An aspartate on an exposed strand marks this site, offering a partner both its backbone and its charged side chain. It belongs to a PepSY domain-containing protein from Dysgonomonas, possibly shown here as a single domain. The binder is an antibody Fv.

Target: MNKLHISFISMLMTLLLFSCKELTTEGLRQHIKEEITTEVAQINGVKVIDFQMVHEQGNYYNGTLTTKENGEVFVYDVIVTYDGSNYKWEIITE

Starting binder: VH: EVQLVESGGGLIQPGGSLRLSCAASGFTISKSYMSWVRQAPGKGLEWVSVIFKVGFAYYADSVKGRFTISRDNSKNTLYLQMSSLRAEDTAVYYCARLKNVPFEYWGQGTMVTVSS VL: DIQMTQSPFTLSASVGDRVTITCRASQSIKEILNWYQQKPGKAPKLLIYAANKLGSGVPSRFSGSESGTDFTLTISSLQPEDFATYYCQQALRYPWTFGQGTKVEIK

This is the structural model for those sequences.
Amino acid sequence: MNKLHISFISMLMTLLLFSCKELTTEGLRQHIKEEITTEVAQINGVKVIDFQMVHEQGNYYNGTLTTKENGEVFVYDVIVTYDGSNYKWEIITE
Amino acid sequence: EVQLVESGGGLIQPGGSLRLSCAASGFTISKSYMSWVRQAPGKGLEWVSVIFKVGFAYYADSVKGRFTISRDNSKNTLYLQMSSLRAEDTAVYYCARLKNVPFEYWGQGTMVTVSS
Amino acid sequence: DIQMTQSPFTLSASVGDRVTITCRASQSIKEILNWYQQKPGKAPKLLIYAANKLGSGVPSRFSGSESGTDFTLTISSLQPEDFATYYCQQALRYPWTFGQGTKVEIK
Repeated sequence: MNKLHISFISMLMTLLLFSCKELTTEGLRQHIKEEITTEVAQINGVKVIDFQMVHEQGNYYNGTLTTKENGEVFVYDVIVTYDGSNYKWEIITE
Repeated sequence: EVQLVESGGGLIQPGGSLRLSCAASGFTISKSYMSWVRQAPGKGLEWVSVIFKVGFAYYADSVKGRFTISRDNSKNTLYLQMSSLRAEDTAVYYCARLKNVPFEYWGQGTMVTVSS
Repeated sequence: DIQMTQSPFTLSASVGDRVTITCRASQSIKEILNWYQQKPGKAPKLLIYAANKLGSGVPSRFSGSESGTDFTLTISSLQPEDFATYYCQQALRYPWTFGQGTKVEIK
């Protein structure tokens, strides 16, 4: 079976939020995991198993998302950017 | 018929450098997650590195900073650049393709011997 | 790092025996646990993925199960071609790690 497509939801989820203080890498990971989990909960048969993230360089972070989709496990790259004020994430599905 | 063929192994002195190649056929390497796994003579399997579709790479602690995984999508070939080699890097090196999570396809391996 | 502890290290068995190999993760890895078979001089071959799903072309005498952080590979009736070394592997967290292997030998 082909992978489930969830990519476009992530592009609309930039967000915005405003934080009173700069996030650590773990704080950022937790926020993004919660956002992805919330979006994925809207899709029948899909749930987040794990999300890992490491700082790559500058504003870029490398994310790895593991999901269970209708009984099968999938792993996706997630591109994350964070400039100290704003972050965004994009799940790469293809 | 997926095939993975490793090459570039050989005998090298400690501190030396070597680049392993893994020629892939039957699938497009840039649409797969690719990994190196090694096995020292008479020992178990040890994961070395993985490269993901957008080029994110991750490494075992024992090789971090010394090995670099990469690929050339136009040649459908995976590489492992090894530097500052040590005796404990002596092993058969396998390249493997992940389909979803498991290492479903493996090459036959190429032997690297690091010895003075 | 997540350590994967296999038991036993070596197992002697006869053709027809039911063989059970266990693997324990040092922390939760969910169902992201794979089993591989390796014969001397050959590359590993996938047997089980996601704890209990059979790999392509794998005989139904092989099965996997999980309970918490304990994982089991079972061969219901050992065949001559099953004498090999078996490895479990977690792929949830970096670094991905293998168990140390269980060699199944002729009794």

Every structure and outcome here is computed, and none is measured in a laboratory. Numbering runs sequentially along each chain rather than following an antibody scheme. Binder residues are marked heavy or light. Each variant is built on the current lead, initially the starting design, and compared with it.

## Variant 1

Problem: Heavy Y33 hydrogen-bonds to target V75's backbone, heavy F52 and F56 flank target D77, and light E31 forms a salt bridge with target K68. What follows from heavy Y33K+F52Y+F56L with light E31H?

Solution: The variant comes out far behind in the prediction, with no reliable placement. Losing two rings and a charge pair together may be too much.

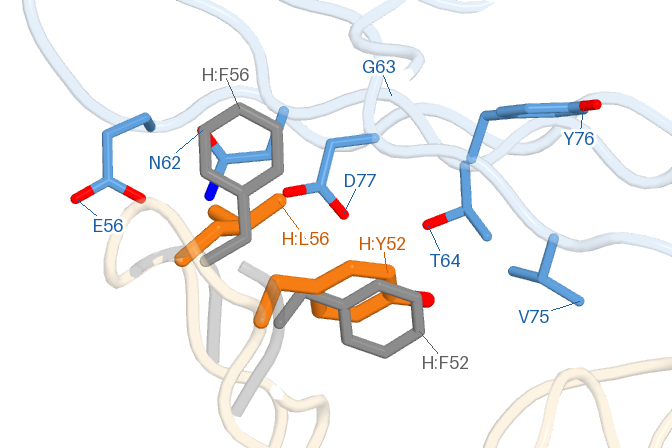
Heavy F56L+F52Y overlaid on the earlier pose near target N62, T64 and D77, with old side chains gray, new ones orange and target residues blue. These views use one predicted model apiece and draw its polar contacts as dashes; a bond that most other predictions lack is treated as absent in the text.

## Variant 2

Problem: Light E31 and R93 form salt bridges with target K68 and D50, respectively. What does light E31Q+R93T do?

Solution: It is expected to reduce affinity sharply, and its pose is uncertain. Both replacements are neutral, so lost charge pairing is a plausible cause.

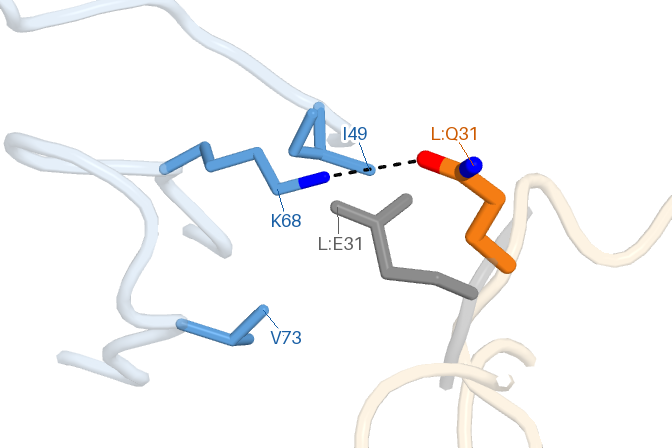
Light E31Q beside target I49, K68 and V73.

## Variant 3

Problem: Heavy F56 lies against target N62 and D77 through I79, while light R93 meets target D50 and Q52. How does heavy F56Y+light R93Q fare?

Solution: The prediction puts it far behind and finds no dependable binding mode. Either the added hydroxyl or the missing charge could be responsible.

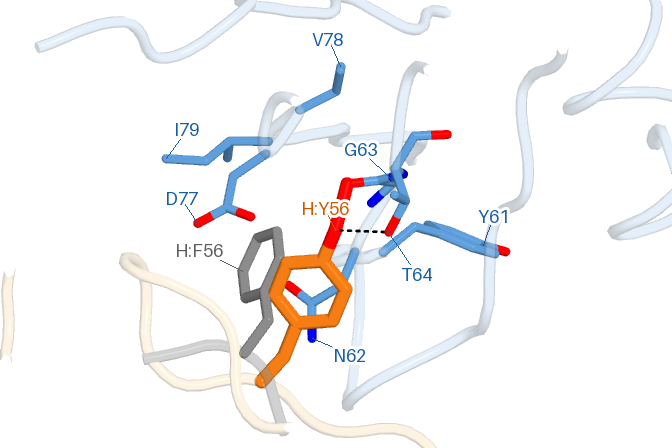
Heavy F56Y near target N62, D77 and I79.

## Variant 4

Problem: Heavy F52 contacts target T64, V75 and D77, and light R93 pairs with target D50. What about heavy F52Y+light R93H?

Solution: The two designs come out about level. Heavy Y52 keeps the same neighbors, and light H93 hydrogen-bonds to target D50 and Q52, perhaps compensating for the salt bridge. The lead stands.

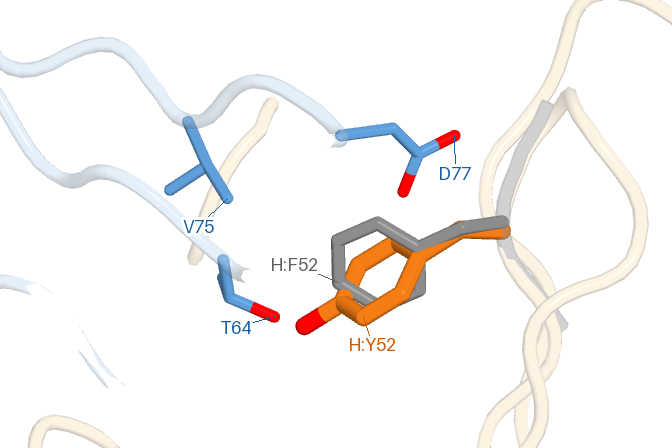
Heavy F52Y against target T64, V75 and D77.

## Variant 5

Problem: Heavy V54 touches target I92 and makes a backbone hydrogen bond to target D77. Light E31 pairs with target K68. What comes of heavy V54Y+light E31T?

Solution: A large drop in affinity is predicted, and the pose is unresolved. Tyrosine may crowd the CDR-H2 loop, while threonine cannot form the salt bridge.

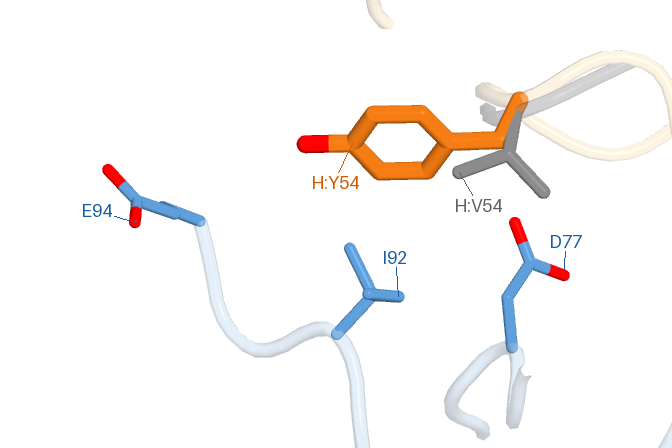
Heavy V54Y near target D77, I92 and E94.

## Variant 6

Problem: Heavy F52 covers target T64, V75 and D77, and light E31 meets target K68 and V73. Where does heavy F52L+light E31G land?

Solution: It lands far behind in the prediction, without a trustworthy pose. Glycine removes the acidic side chain entirely, a likely cost, though leucine may contribute.

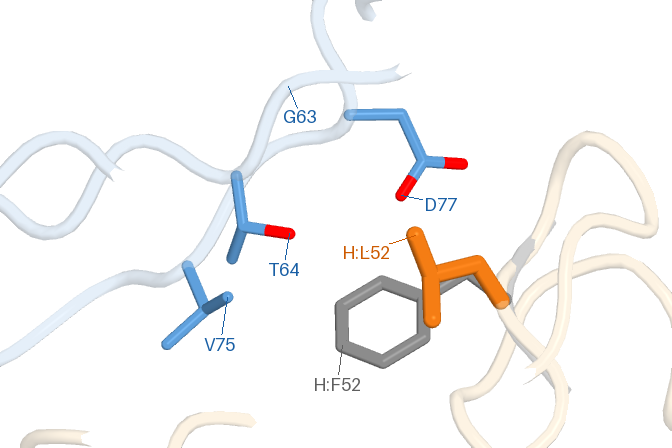
Heavy F52L near target T64, V75 and D77.

## Variant 7

Problem: Heavy V101 grazes target V73 and V75, and light framework residue Y49 grazes target E72. Light K30 contacts target I49, and light L92 meets target D50 and Q52. What is the effect of heavy V101I with light K30Y+Y49H+L92V?

Solution: It is expected to reduce affinity, though less steeply than the earlier setbacks. With the placement in doubt, contacts cannot explain why.

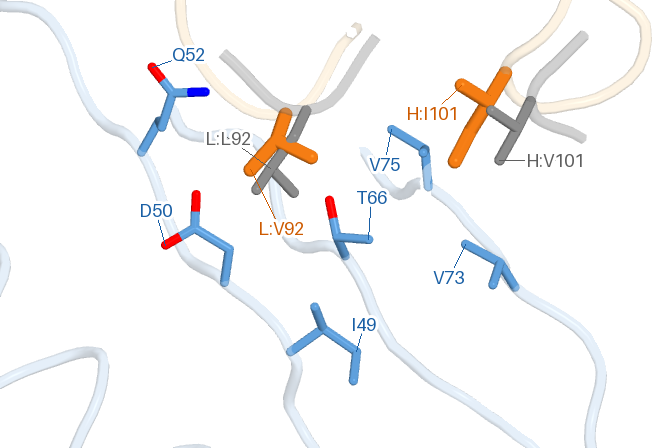
Light L92V and heavy V101I near target D50, Q52, V73 and V75.

## Variant 8

Problem: Light I32 rests on target V73, and light Y94 hydrogen-bonds to target T64. How does light I32D+Y94H compare?

Solution: It trails badly in the prediction and has no settled pose. Aspartate probably suits a hydrophobic valine poorly, and histidine may not reach the threonine.

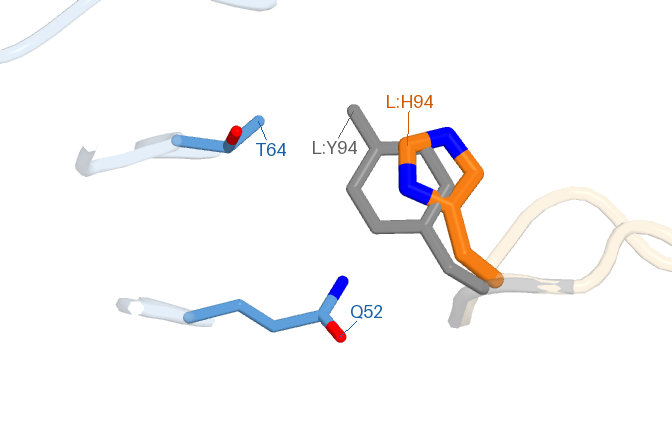
Light Y94H overlaid on the earlier pose beside target Q52 and T64.

## Variant 9

Problem: Heavy Y58 touches target V54 and hydrogen-bonds to target T64, while light I32 contacts target V73. What happens with heavy Y58W+light I32L?

Solution: The pair is expected to enhance affinity greatly and becomes the current lead. Heavy W58 spreads across target Q52 through V54 and N62 through T64, and hydrogen-bonds to target E56. Light L32 keeps target V73. Heavy Y33 gains hydrogen bonds to target D77, while heavy F52 retains only target T64.

The broad indole likely fills the space over target G63, which has no side chain, but neither replacement is tested alone here.

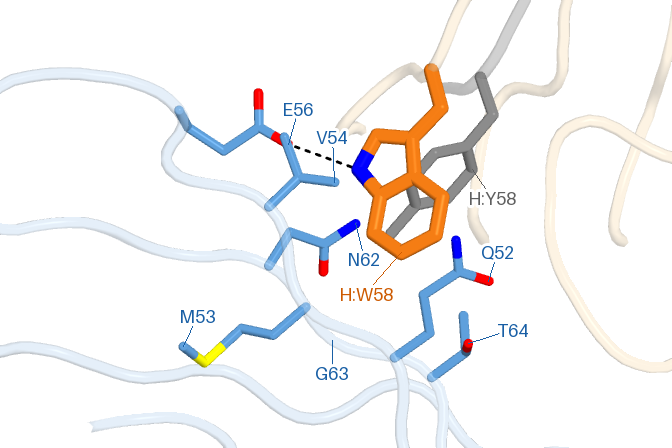
Heavy Y58W over target Q52, V54, N62, G63 and T64.

## Variant 10

Problem: Heavy V54 now contacts target D77, I79 and I92, and heavy W58 spans two target strands. What does heavy V54T+W58Y bring?

Solution: Predicted affinity falls steeply, and no clear pose emerges. Restoring tyrosine probably gives up the indole's coverage, although threonine's share is unknown.

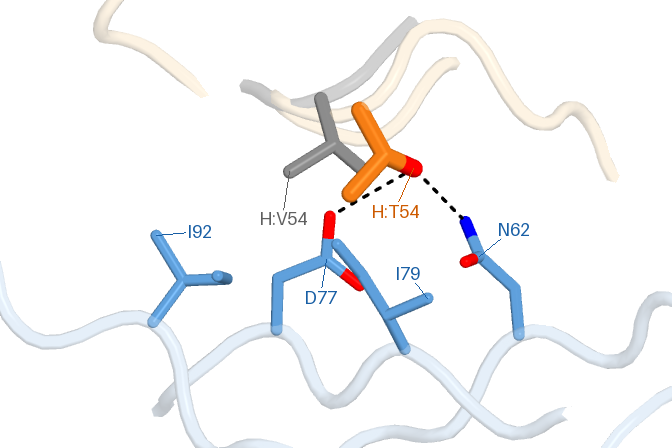
Heavy V54T near target D77, I79 and I92.

## Variant 11

Problem: Heavy F52 rests on target T64, and heavy V54 on target D77, I79 and I92. What results from heavy F52L+V54T?

Solution: It comes out far behind in the prediction. Heavy T54 adds a hydrogen bond to target D77 but loses both isoleucines, and heavy L52 shifts from target T64 to D77. The lost nonpolar contact may outweigh the new bond.

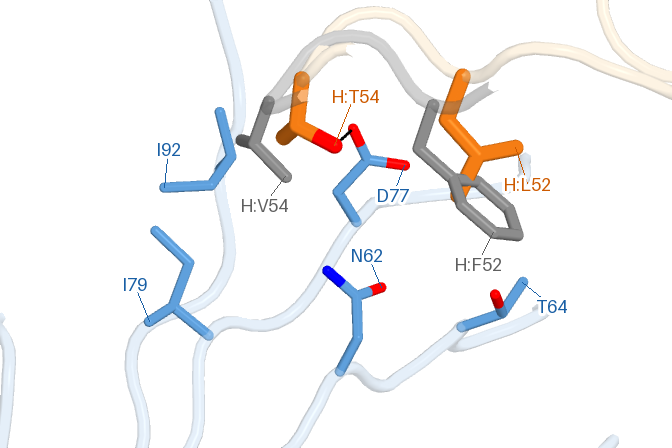
Heavy V54T+F52L near target T64, D77 and I79.

## Variant 12

Problem: Heavy F52 touches target T64, whereas heavy K99 has no consistent partner. How does heavy F52L+K99H perform?

Solution: Much weaker binding is predicted. Heavy H99 finds no partner either, heavy L52 again moves to target D77, and heavy Y33 loses its bond to target V75's backbone. Leucine's shift may unsettle its neighbors.

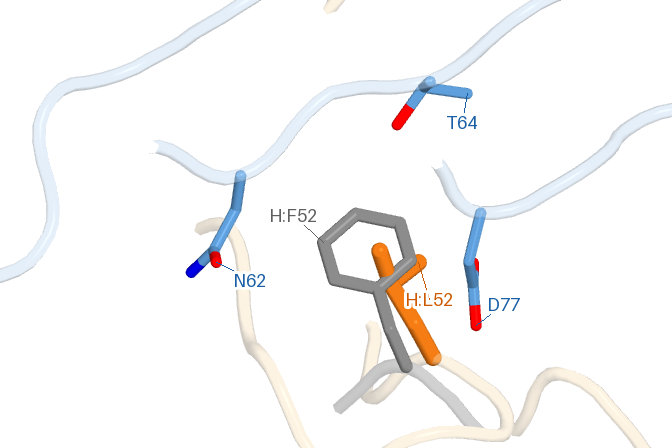
Heavy F52L near target N62, T64 and D77.

## Variant 13

Problem: Heavy Y33 and the backbone of heavy K53 hydrogen-bond to target D77. Heavy W58 covers target G63 and its surroundings, and light E31 pairs with target K68. What about heavy Y33W+K53S+W58F with light E31Q?

Solution: This set falls far behind in the prediction, with its placement unclear. A hydroxyl, the large indole and a charge all disappear, and any could matter.

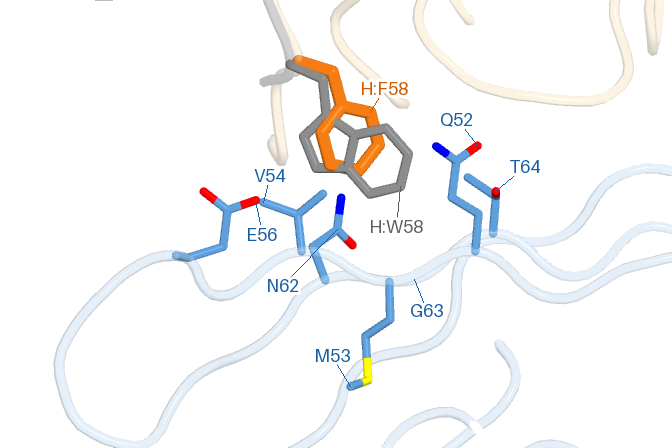
Heavy W58F overlaid on the earlier pose near target V54, N62, G63 and T64.

## Variant 14

Problem: Heavy V101 contacts target V73, and light K30 only brushes target I49. What does heavy V101T+light K30D change?

Solution: It comes out ahead in the prediction and is carried forward. Heavy T101 merely skims target V73 and V75, light D30 rests on target I49, and heavy N100 gains a hydrogen bond to target V75's backbone. That bond may help, although heavy W58 loses its bond to target E56.

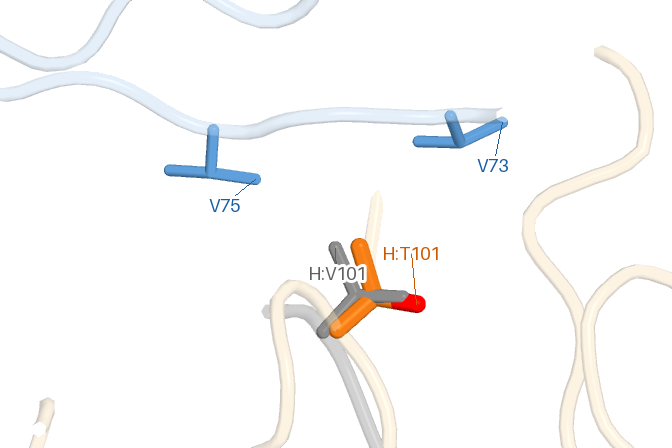
Heavy V101T beside target V73 and V75.

## Variant 15

Problem: Heavy F52 meets target T64, and heavy V54 meets target D77 and I92. Heavy P102 and light W96 have no regular target contact. What follows from heavy F52L+V54T+P102V with light W96F?

Solution: The combination is expected to enhance affinity and takes the lead. This time heavy L52 stays on target T64, and heavy T54 touches target I79 while adding a hydrogen bond to D77. Heavy V102 and light F96 remain out of steady contact. They, or the replacements from variant 14, may reposition the loops, which could explain the contrast with variant 11.

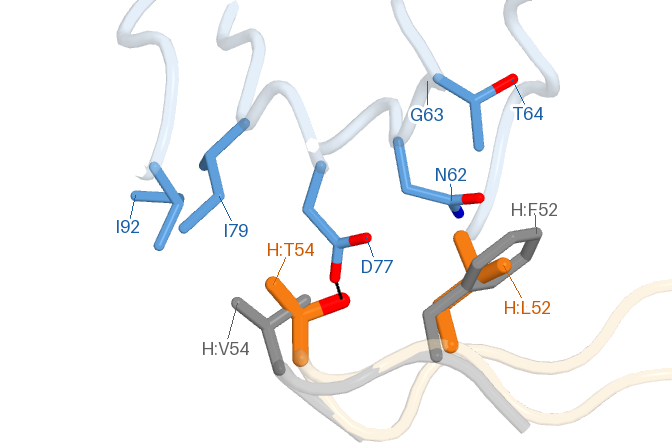
Heavy V54T+F52L near target T64, D77 and I79.

## What the target favors

Variant 15 is the best overall, far ahead of the start in the prediction and with a confidently modelled interface. It carries heavy F52L+V54T+Y58W+V101T+P102V and light K30D+I32L+W96F.

Final binder: VH: EVQLVESGGGLIQPGGSLRLSCAASGFTISKSYMSWVRQAPGKGLEWVSVILKTGFAWYADSVKGRFTISRDNSKNTLYLQMSSLRAEDTAVYYCARLKNTVFEYWGQGTMVTVSS VL: DIQMTQSPFTLSASVGDRVTITCRASQSIDELLNWYQQKPGKAPKLLIYAANKLGSGVPSRFSGSESGTDFTLTISSLQPEDFATYYCQQALRYPFTFGQGTKVEIK

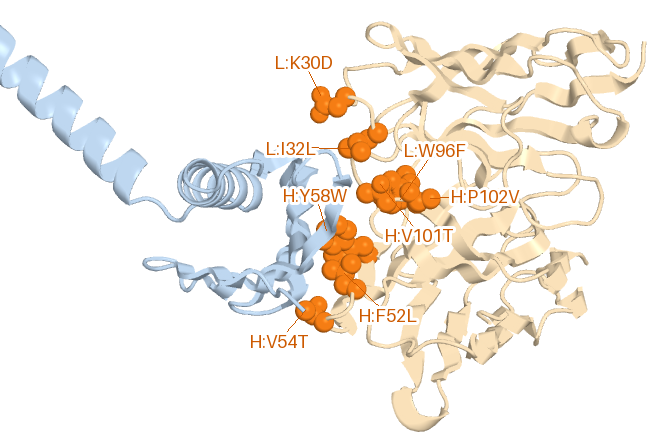
The final complex, with the target pale blue, the binder pale orange and changed side chains as orange spheres.

The predictions favor hydrogen bonds around target D77, supplied by heavy Y33, T54 and the CDR-H2 backbone. They also favor tryptophan at heavy 58 over target G63, heavy N100 bonding to the backbone of target V73 and V75, and an aliphatic residue at light 32 against target V73. Target K68 appears to want glutamate at light 31, while target D50 accepts arginine or, in one combination, histidine at light 93.

On this evidence, avoid removing light E31, shrinking heavy W58 or placing a charge at light 32. Every such variant falls far behind in the prediction, though always alongside other replacements. Heavy L52 and T54 are favored only in their final setting, so do not assume they transfer on their own.